Engineer: What is the target, and where does the binder sit?

Analyst: It is a phage tail protein, or possibly one domain of it. The site spans a helical face, neighbouring strands and a loop. Every structure and binding effect here is computed rather than measured.

Engineer: The target sequence is: MTERTLADADPVSELLAWLQQSTGVADALGGPGRVSGIPEAPWPHLVVTHGPGGDLRDLTWATSPEVTLELHGDPGGWPGRAELRRILLLCATAAKKVVEAPHVPGLPVISGIAPSGTLIWSPLVDGQPRWILTLAVTIHP

The starting minibinder is: SGEEAKLVEEFVEDFLEVVEEYENGDISDEEFSKKALEVLEDYEDDLKEAFKNSPKKDEFEKLWEQLKYVLEEDGDPDEIFTLLLYLIFLV

The predicted pose of the binder on its target:
């Protein structure tokens, strides 16, 4: 058996892959190809990144890795703040189901996932709508 | 458990129907608070029973009481949705 450490298990990569293949997320966003590590059209677009403080796998005292979901609306302001929040709730519900993912030999396993803060309305400087949610992840190499 | 998760999902679905009525302009702010609290009342006994032997019982009851408090005080919709998220993830 190949030994792996917590540093070898990237929760962003695992959750990103899960959300990218979720039909529920694609439906909530209005189409496929709207989930990635960077904000880009078409909108709405779901961005999956490391939580505040970056990739905490580098810190031996860290208790739980965090993953941030950023949901961007169209720069023209559509959909509205409330509808964008509802879309994020649907994406987060799909994220919760990652613990039900089939285990793939050789890949890390996410066994727990939970919100680690509040929903944050955080539009960009140019006014582009954005909601932010940070999730705490329990992951096993 | 599966029963807690199903009841929370049913509660959230019914709650979101009231939110939709409000967002469509079909009901006032006061009517929203009243109807949202009625959804909580409709599910409270069943949800408390479903969680009574759960290791998550105390957390559920804390979230539930906080949701009632926020709704009774006409609280921030963002806080309401955060509490719904925590309930969803609890199960």
């Amino acid at each position: 058996m190949t030994e792996r450490t917590l540093a070898d298990a990237d929760p962003v990569s695992e959750l990103l892959a899960w959300l990218q293949q979720s039909t529920g997320v694609a439906d909530a966003l209005g189409g496929p190809g709207r989930v990635s590590g960077i904000p880009e059209a078409p909108w709405p677009h779901l961005v999956v990144t490391h939580g505040p403080g970056g990739d905490l796998r580098d810190l031996t005292w860290a208790t739980s890795p965090e993953v941030t979901l950023e949901l961007h609306g169209d720069p023209g302001g559509w959909p509205g703040r409330a509808e964008l929040r509802r879309i994020l709730l649907l994406c987060a519900t799909a994220a919760k189901k990652v613990v039900e993912a089939p285990h793939v030999p050789g890949l890390p396993v996410i066994s727990g996932i939970a919100p680690s803060g509040t929903l944050i309305w955080s539009p960009l400087v140019d006014g582009q709508p954005r909601w932010i949610l940070t999730l705490a992840v329990t992951i096993h190499p | 458990s599966g029963e807690e998760a199903k009841l929370v999902e049913e509660f959230v679905e019914d709650f979101l129907e009231v939110v939709e009525e409000y967002e469509n302009g079909d009901i006032s702010d006061e009517e929203f608070s009243k109807k949202a609290l009625e959804v909580l009342e409709d599910y409270e006994d069943d949800l408390k029973e479903a969680f009574k032997n759960s290791p998550k019982k105390d957390e559920f009851e804390k979230l539930w009481e906080q949701l009632k408090y926020v709704l009774e005080e006409d609280g921030d919709p963002d806080e309401i949705f955060t509490l719904l998220l925590y309930l969803i993830f609890l199960v």

How do they meet?

Analyst: Mainly through the binder's fourth helix. Its Asp78 pairs with target Arg81 and Arg85, while its Leu85 and Phe89 lie against largely nonpolar surface.

Engineer: Does a variant with P77V and L85V retain less affinity than the starting design?

Analyst: No, it is predicted to hold more, and becomes the parent. Binder Val85 keeps the leucine's contacts with target Leu89, Leu119 and Leu133 and adds Pro115, so the shorter chain may fit more snugly. Val77, like the proline, only grazes target Arg85.

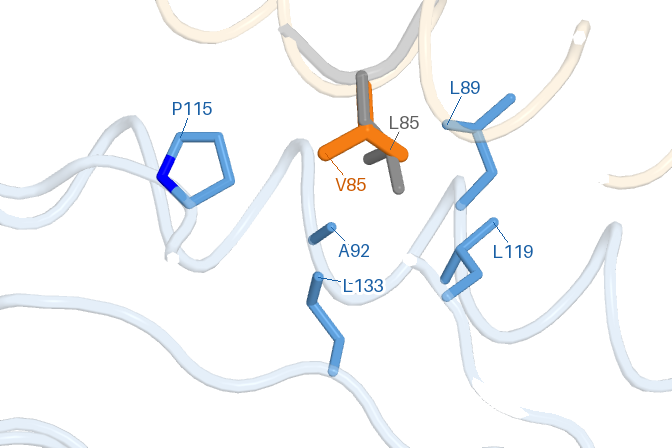
L85V near target Leu89, Pro115, Leu119 and Leu133, with the old side chain gray, the new one orange and target residues blue. Here and below, any dashes link polar atoms that lie close in one sampled model; the discussion ignores those that don't recur across predictions.

Engineer: Would V77W with F89W strengthen the grip?

Analyst: No, the predicted grip weakens sharply, and no reliable pose emerges. Binder Phe89 normally nestles among target Ala92, Lys96, Ile113, Ala114, Pro115 and Leu135. Tryptophan may suit that pocket poorly, though the added bulk at 77 could also matter.

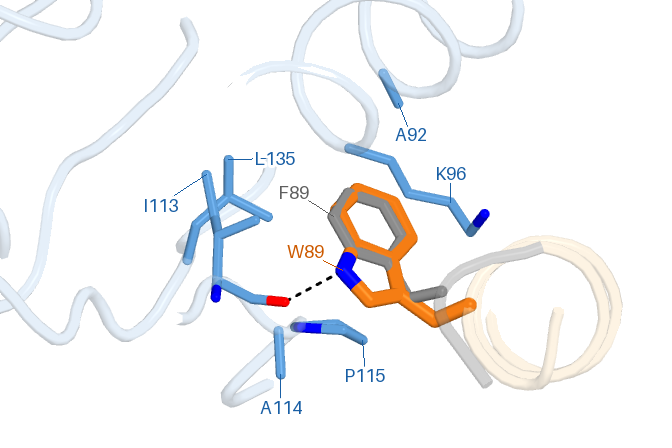
F89W beside target Ala92, Ile113, Pro115 and Leu135.

Engineer: What would you anticipate from D78E with T82I?

Analyst: A large predicted decline. Binder Glu78 keeps the salt bridge to target Arg81 but loses Arg85 and Trp131. Ile82 touches target Leu119, but lacks the hydroxyl with which threonine hydrogen-bonds to that residue's backbone. Either loss could contribute.

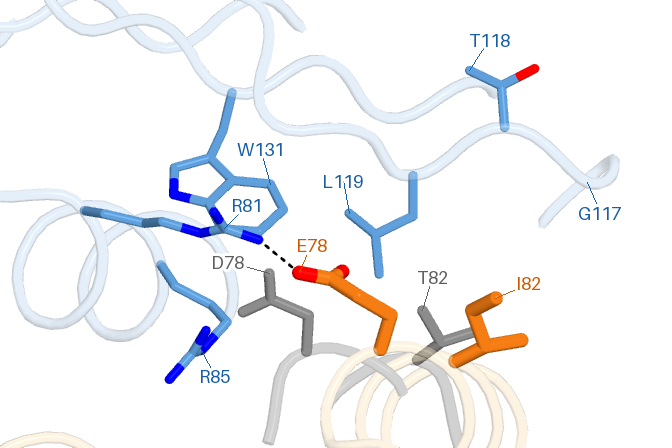
D78E and T82I with target Arg81, Arg85, Leu119 and Trp131.

Engineer: If we swap in F89H and V91W, does the binder hold on differently?

Analyst: Yes, it is predicted to lose some hold. Binder His89 gains a hydrogen bond to target Ala92's backbone but no longer reaches Leu135, suggesting that a smaller, polar ring fills the pocket less well. Position 91, just past the helix, keeps its backbone bond to target Lys96.

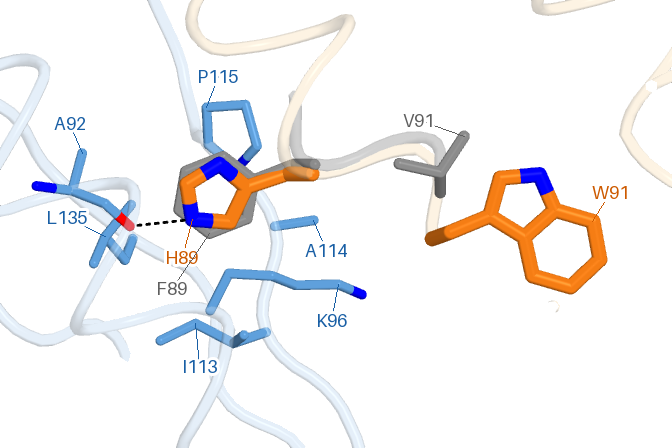
F89H and V91W near target Ala92, Lys96 and Leu135.

Engineer: Tell me whether F81D with T82A gains or loses affinity.

Analyst: Neither; predicted affinity is about unchanged, so the parent stays. Binder Asp81 gives up phenylalanine's contact with target Leu89 and forms a salt bridge with Arg85. Binder Asp78 loses its bridges, and Ala82 trades the bond to target Leu119 for a backbone bond to Thr118. Gains and losses may cancel.

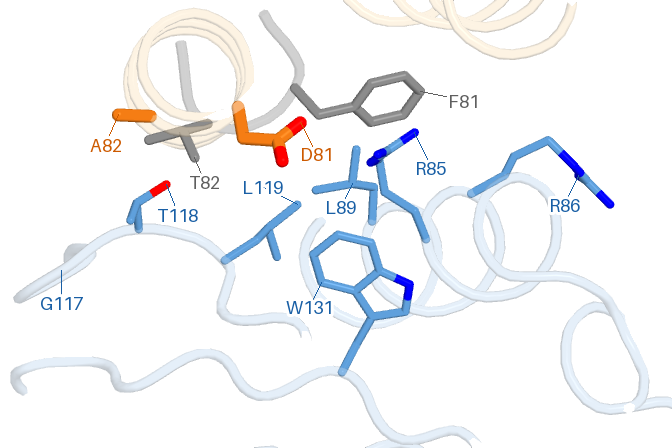
F81D and T82A with target Arg85, Leu89, Thr118 and Leu119.

Engineer: Does the L16Q and T82S variant retain less affinity than the parent?

Analyst: Yes, it is predicted to retain less. Binder Ser82 preserves threonine's contacts, so suspicion falls on the first helix, where Leu16 rests against target Leu89 and the polar glutamine only brushes it.

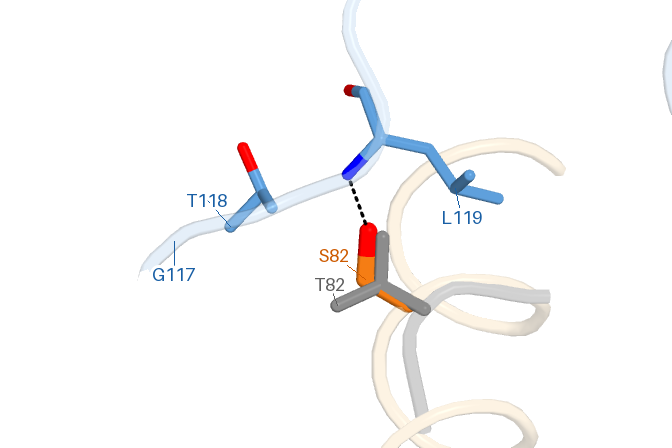
T82S beside target Gly117, Thr118 and Leu119.

Engineer: Would E20F with F81Y tighten the grip?

Analyst: No, predicted binding stays roughly where it is, and neither edit is kept. Binder Glu20 hardly reaches target Arg86, and Phe20 finds no lasting partner. Tyr81 keeps the ring against target Arg85 and Leu89 and adds Leu119, without evident benefit.

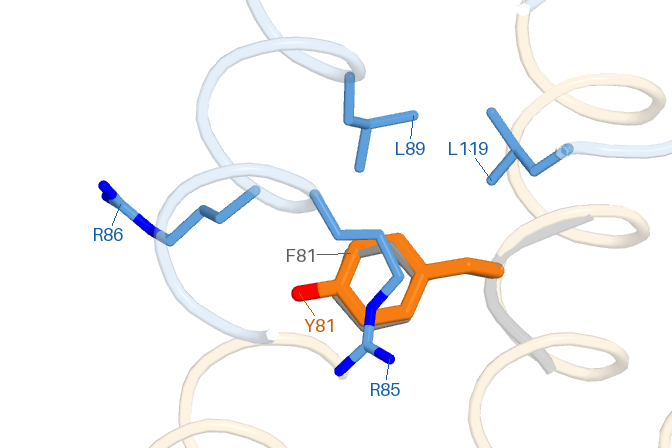
F81Y with target Arg85, Leu89 and Leu119.

Engineer: What should we expect from D78E with Y86N?

Analyst: A steep predicted decline. Binder Asn86 loses tyrosine's bond to target Gly117's backbone and most of its contact with Pro115. Glu78 again bridges to target Arg81 without Arg85. Both D78E variants fare badly, hinting that the longer acid fits poorly, although neither isolates it.

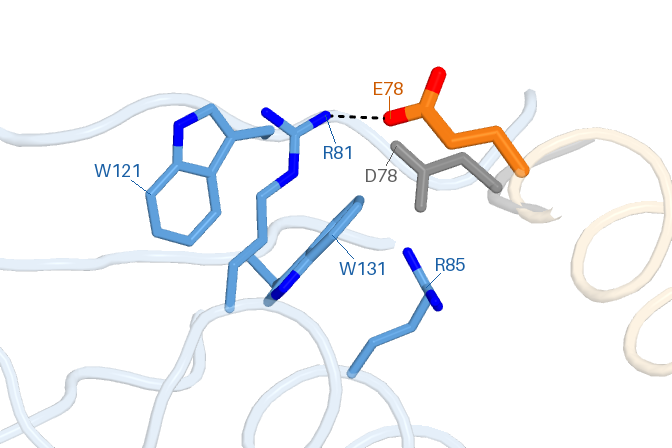
D78E near target Arg81, Arg85 and Trp131.

Engineer: With T82N and I88V swapped in, does the hold change?

Analyst: Yes, it is predicted to hold better, and this becomes the parent. Binder Asn82 keeps the contact with target Thr118 and the bond to Leu119's backbone. Position 88 shifts from target Leu89 to Thr93 and Lys96, while binder Leu84 takes up Leu89. The smaller valine may let the helix settle, but the credit belongs to the pair.

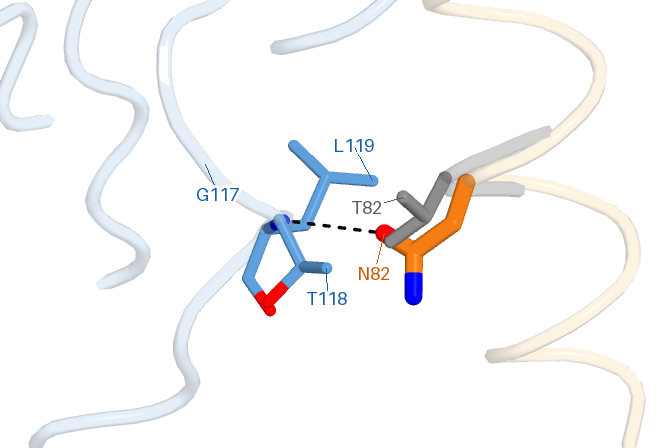
T82N beside target Gly117, Thr118 and Leu119.

Engineer: Does D78S with L84E gain or lose affinity?

Analyst: It loses heavily in the prediction, with no dependable pose. Serine removes the binder's charge facing target Arg81 and Arg85, while glutamate puts a charge where leucine covers target Leu89. Both are plausible costs.

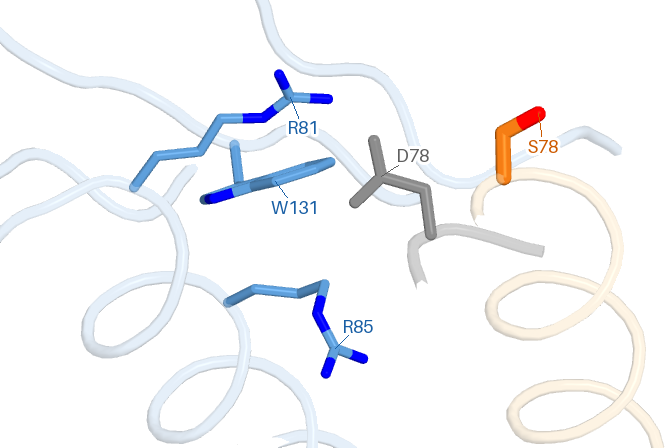
D78S with target Arg81, Arg85 and Trp131.

Engineer: Does L16Y with V91K leave less affinity than the parent has?

Analyst: Yes, far less is predicted. Binder Tyr16 leaves target Leu89 for Arg85, Arg86 and a bond to Ala82's backbone, and binder Leu84 loses Leu89 too. Lys91 drops valine's backbone bond to target Lys96 and brings a like charge near it. Disturbed packing and repulsion could both contribute.

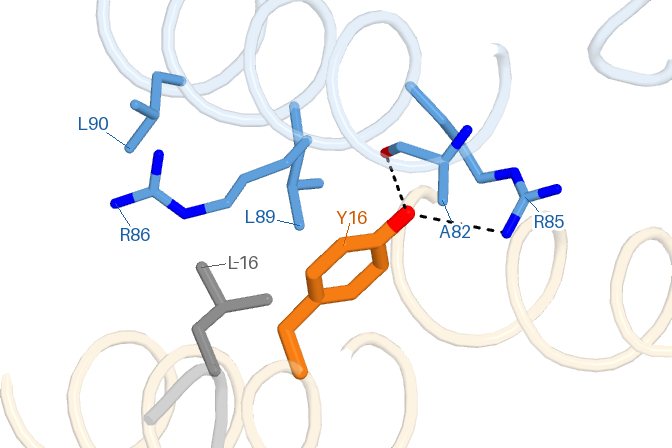
L16Y near target Ala82, Arg85, Arg86 and Leu89.

Engineer: Would V88L with F89I strengthen the grip?

Analyst: No, the modelled grip is much weaker and the pose uncertain. Binder Leu88 adds bulk where valine meets target Thr93 and Lys96, and the branched Ile89 probably cannot fill the pocket as a flat ring does.

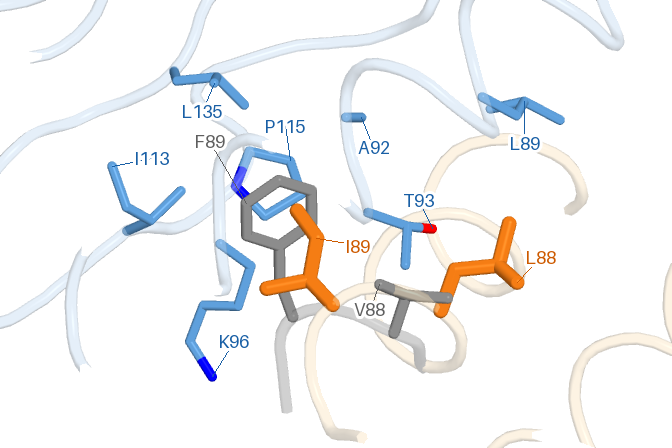
V88L and F89I with target Thr93, Lys96, Ile113 and Leu135.

Engineer: What outcome would you anticipate for E23Y with F81Q?

Analyst: A large predicted decline, without a trustworthy pose. Binder Glu23's salt bridge to target Arg85 goes, along with Phe81's ring against Arg85, Arg86 and Leu89. Aspartate at 81 is tolerated in an earlier variant, so losing the ring alone may not explain this.

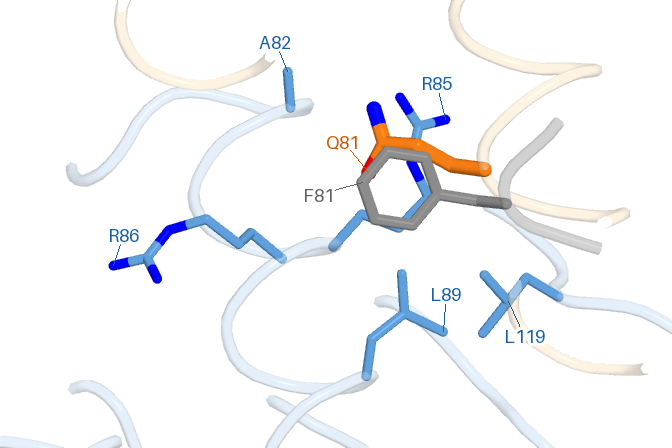
F81Q near target Arg85, Arg86 and Leu89.

Engineer: If we swap in S54E and Y86E, does it hold on any differently?

Analyst: Yes, the predicted hold improves, and this is the new parent. Binder position 54, in a loop, has no steady target contact before or after. Glu86 gives up tyrosine's contacts with target Pro115 and Gly117 and makes no lasting new ones. The contacts don't explain the gain.

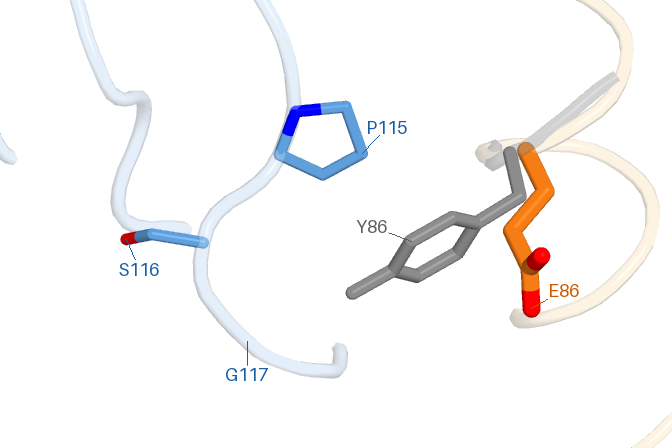
Y86E beside target Pro115, Ser116 and Gly117.

Engineer: Tell me whether E9A with L84I gains or loses affinity.

Analyst: It loses a great deal of predicted affinity. Alanine removes the salt bridge from binder Glu9, in the first helix, to target Lys97. Ile84 still meets target Leu89, but binder Val88 slips off Lys96. The missing charge is a likely cause, though isoleucine's branching may contribute.

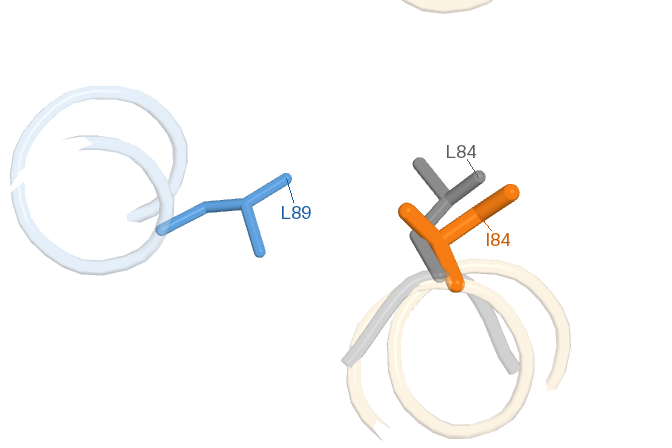
L84I beside target Leu89.

Engineer: Does the D45E and E73N variant retain less affinity?

Analyst: No, it is predicted to retain about the same, and the parent stays. These positions, in the binder's second and third helices, make no steady target contact in either form.

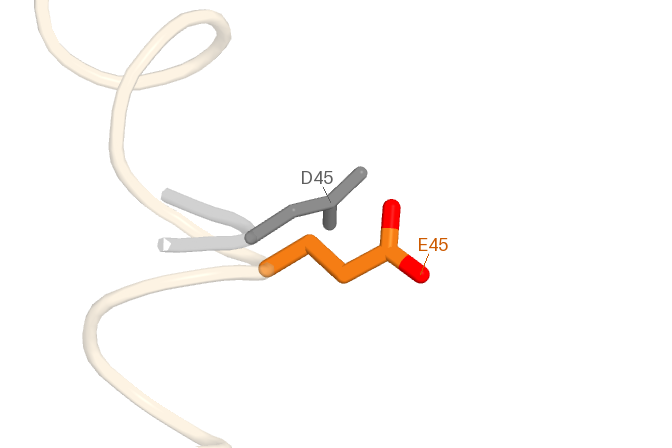
D45E, with no target residue close enough to be drawn.

Engineer: Would E4R with A5S improve the grip?

Analyst: No, predicted binding hardly moves, so neither is kept. Early in the binder's first helix, position 4 stays clear of the target, while Ser5 hydrogen-bonds to target Lys96, which alanine only skims. Such a peripheral bond may be worth little in competition with water.

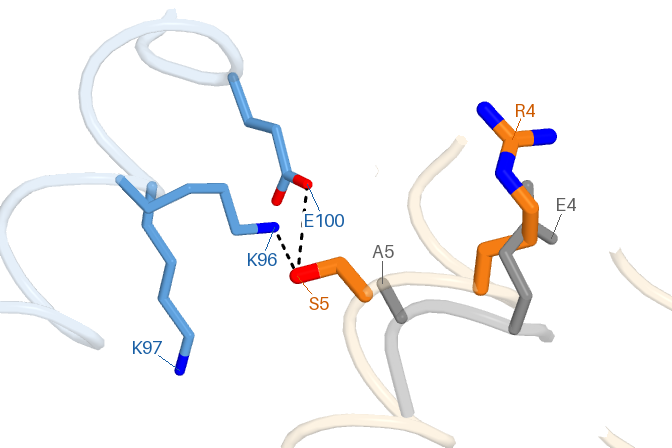
E4R and A5S near target Lys96, Lys97 and Glu100.

Engineer: What would you expect from F81Y with F89W?

Analyst: A large predicted decline. Binder Tyr81 keeps phenylalanine's contacts and adds target Leu119. Trp89 stays in the pocket and bonds to target Ile113's backbone, but binder Val85 loses Leu133, and Val88 loses Thr93 and Lys96. Since F81Y appears in an earlier neutral variant, the likelier cause is the larger ring prying the helix away.

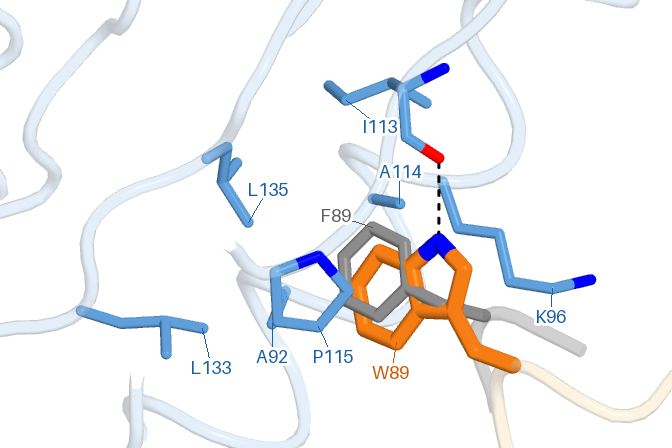
F89W among target Ala92, Ile113, Pro115, Leu133 and Leu135.

Engineer: Which design is best overall?

Analyst: The one carrying S54E, P77V, T82N, L85V, Y86E and I88V. It is predicted to bind far better than the start, with a confidently modelled interface.

Its sequence is: SGEEAKLVEEFVEDFLEVVEEYENGDISDEEFSKKALEVLEDYEDDLKEAFKNEPKKDEFEKLWEQLKYVLEEDGDVDEIFNLLVELVFLV

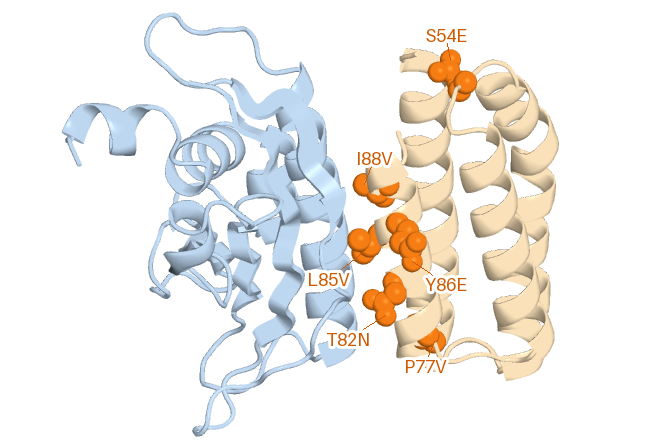
The final complex, with the target pale blue, the binder pale orange and side chains that differ from the start as orange spheres.

Engineer: What does this target want from a binder?

Analyst: The predictions favor closely fitted nonpolar side chains bordered by acids, though paired edits leave individual contributions uncertain. Binder Phe89 fills the pocket around target Ile113 and Leu135, compact valines at 85 and 88 sit nearby, and Leu16, Phe81 and Leu84 cover target Leu89. Binder Asp78 pairs with target Arg81 and Arg85, Glu23 with Arg85, and Glu9 with Lys97. A small polar residue at 82, such as asparagine, bonds to the target loop's backbone, while 86 needs no aromatic ring.

The predictions argue against tryptophan, histidine or isoleucine at 89, glutamine or tyrosine at 16, lengthening Asp78, and removing the acids at 9, 23 or 78. They favor preserving the fit of the whole helix over adding a hydrogen bond that disturbs it.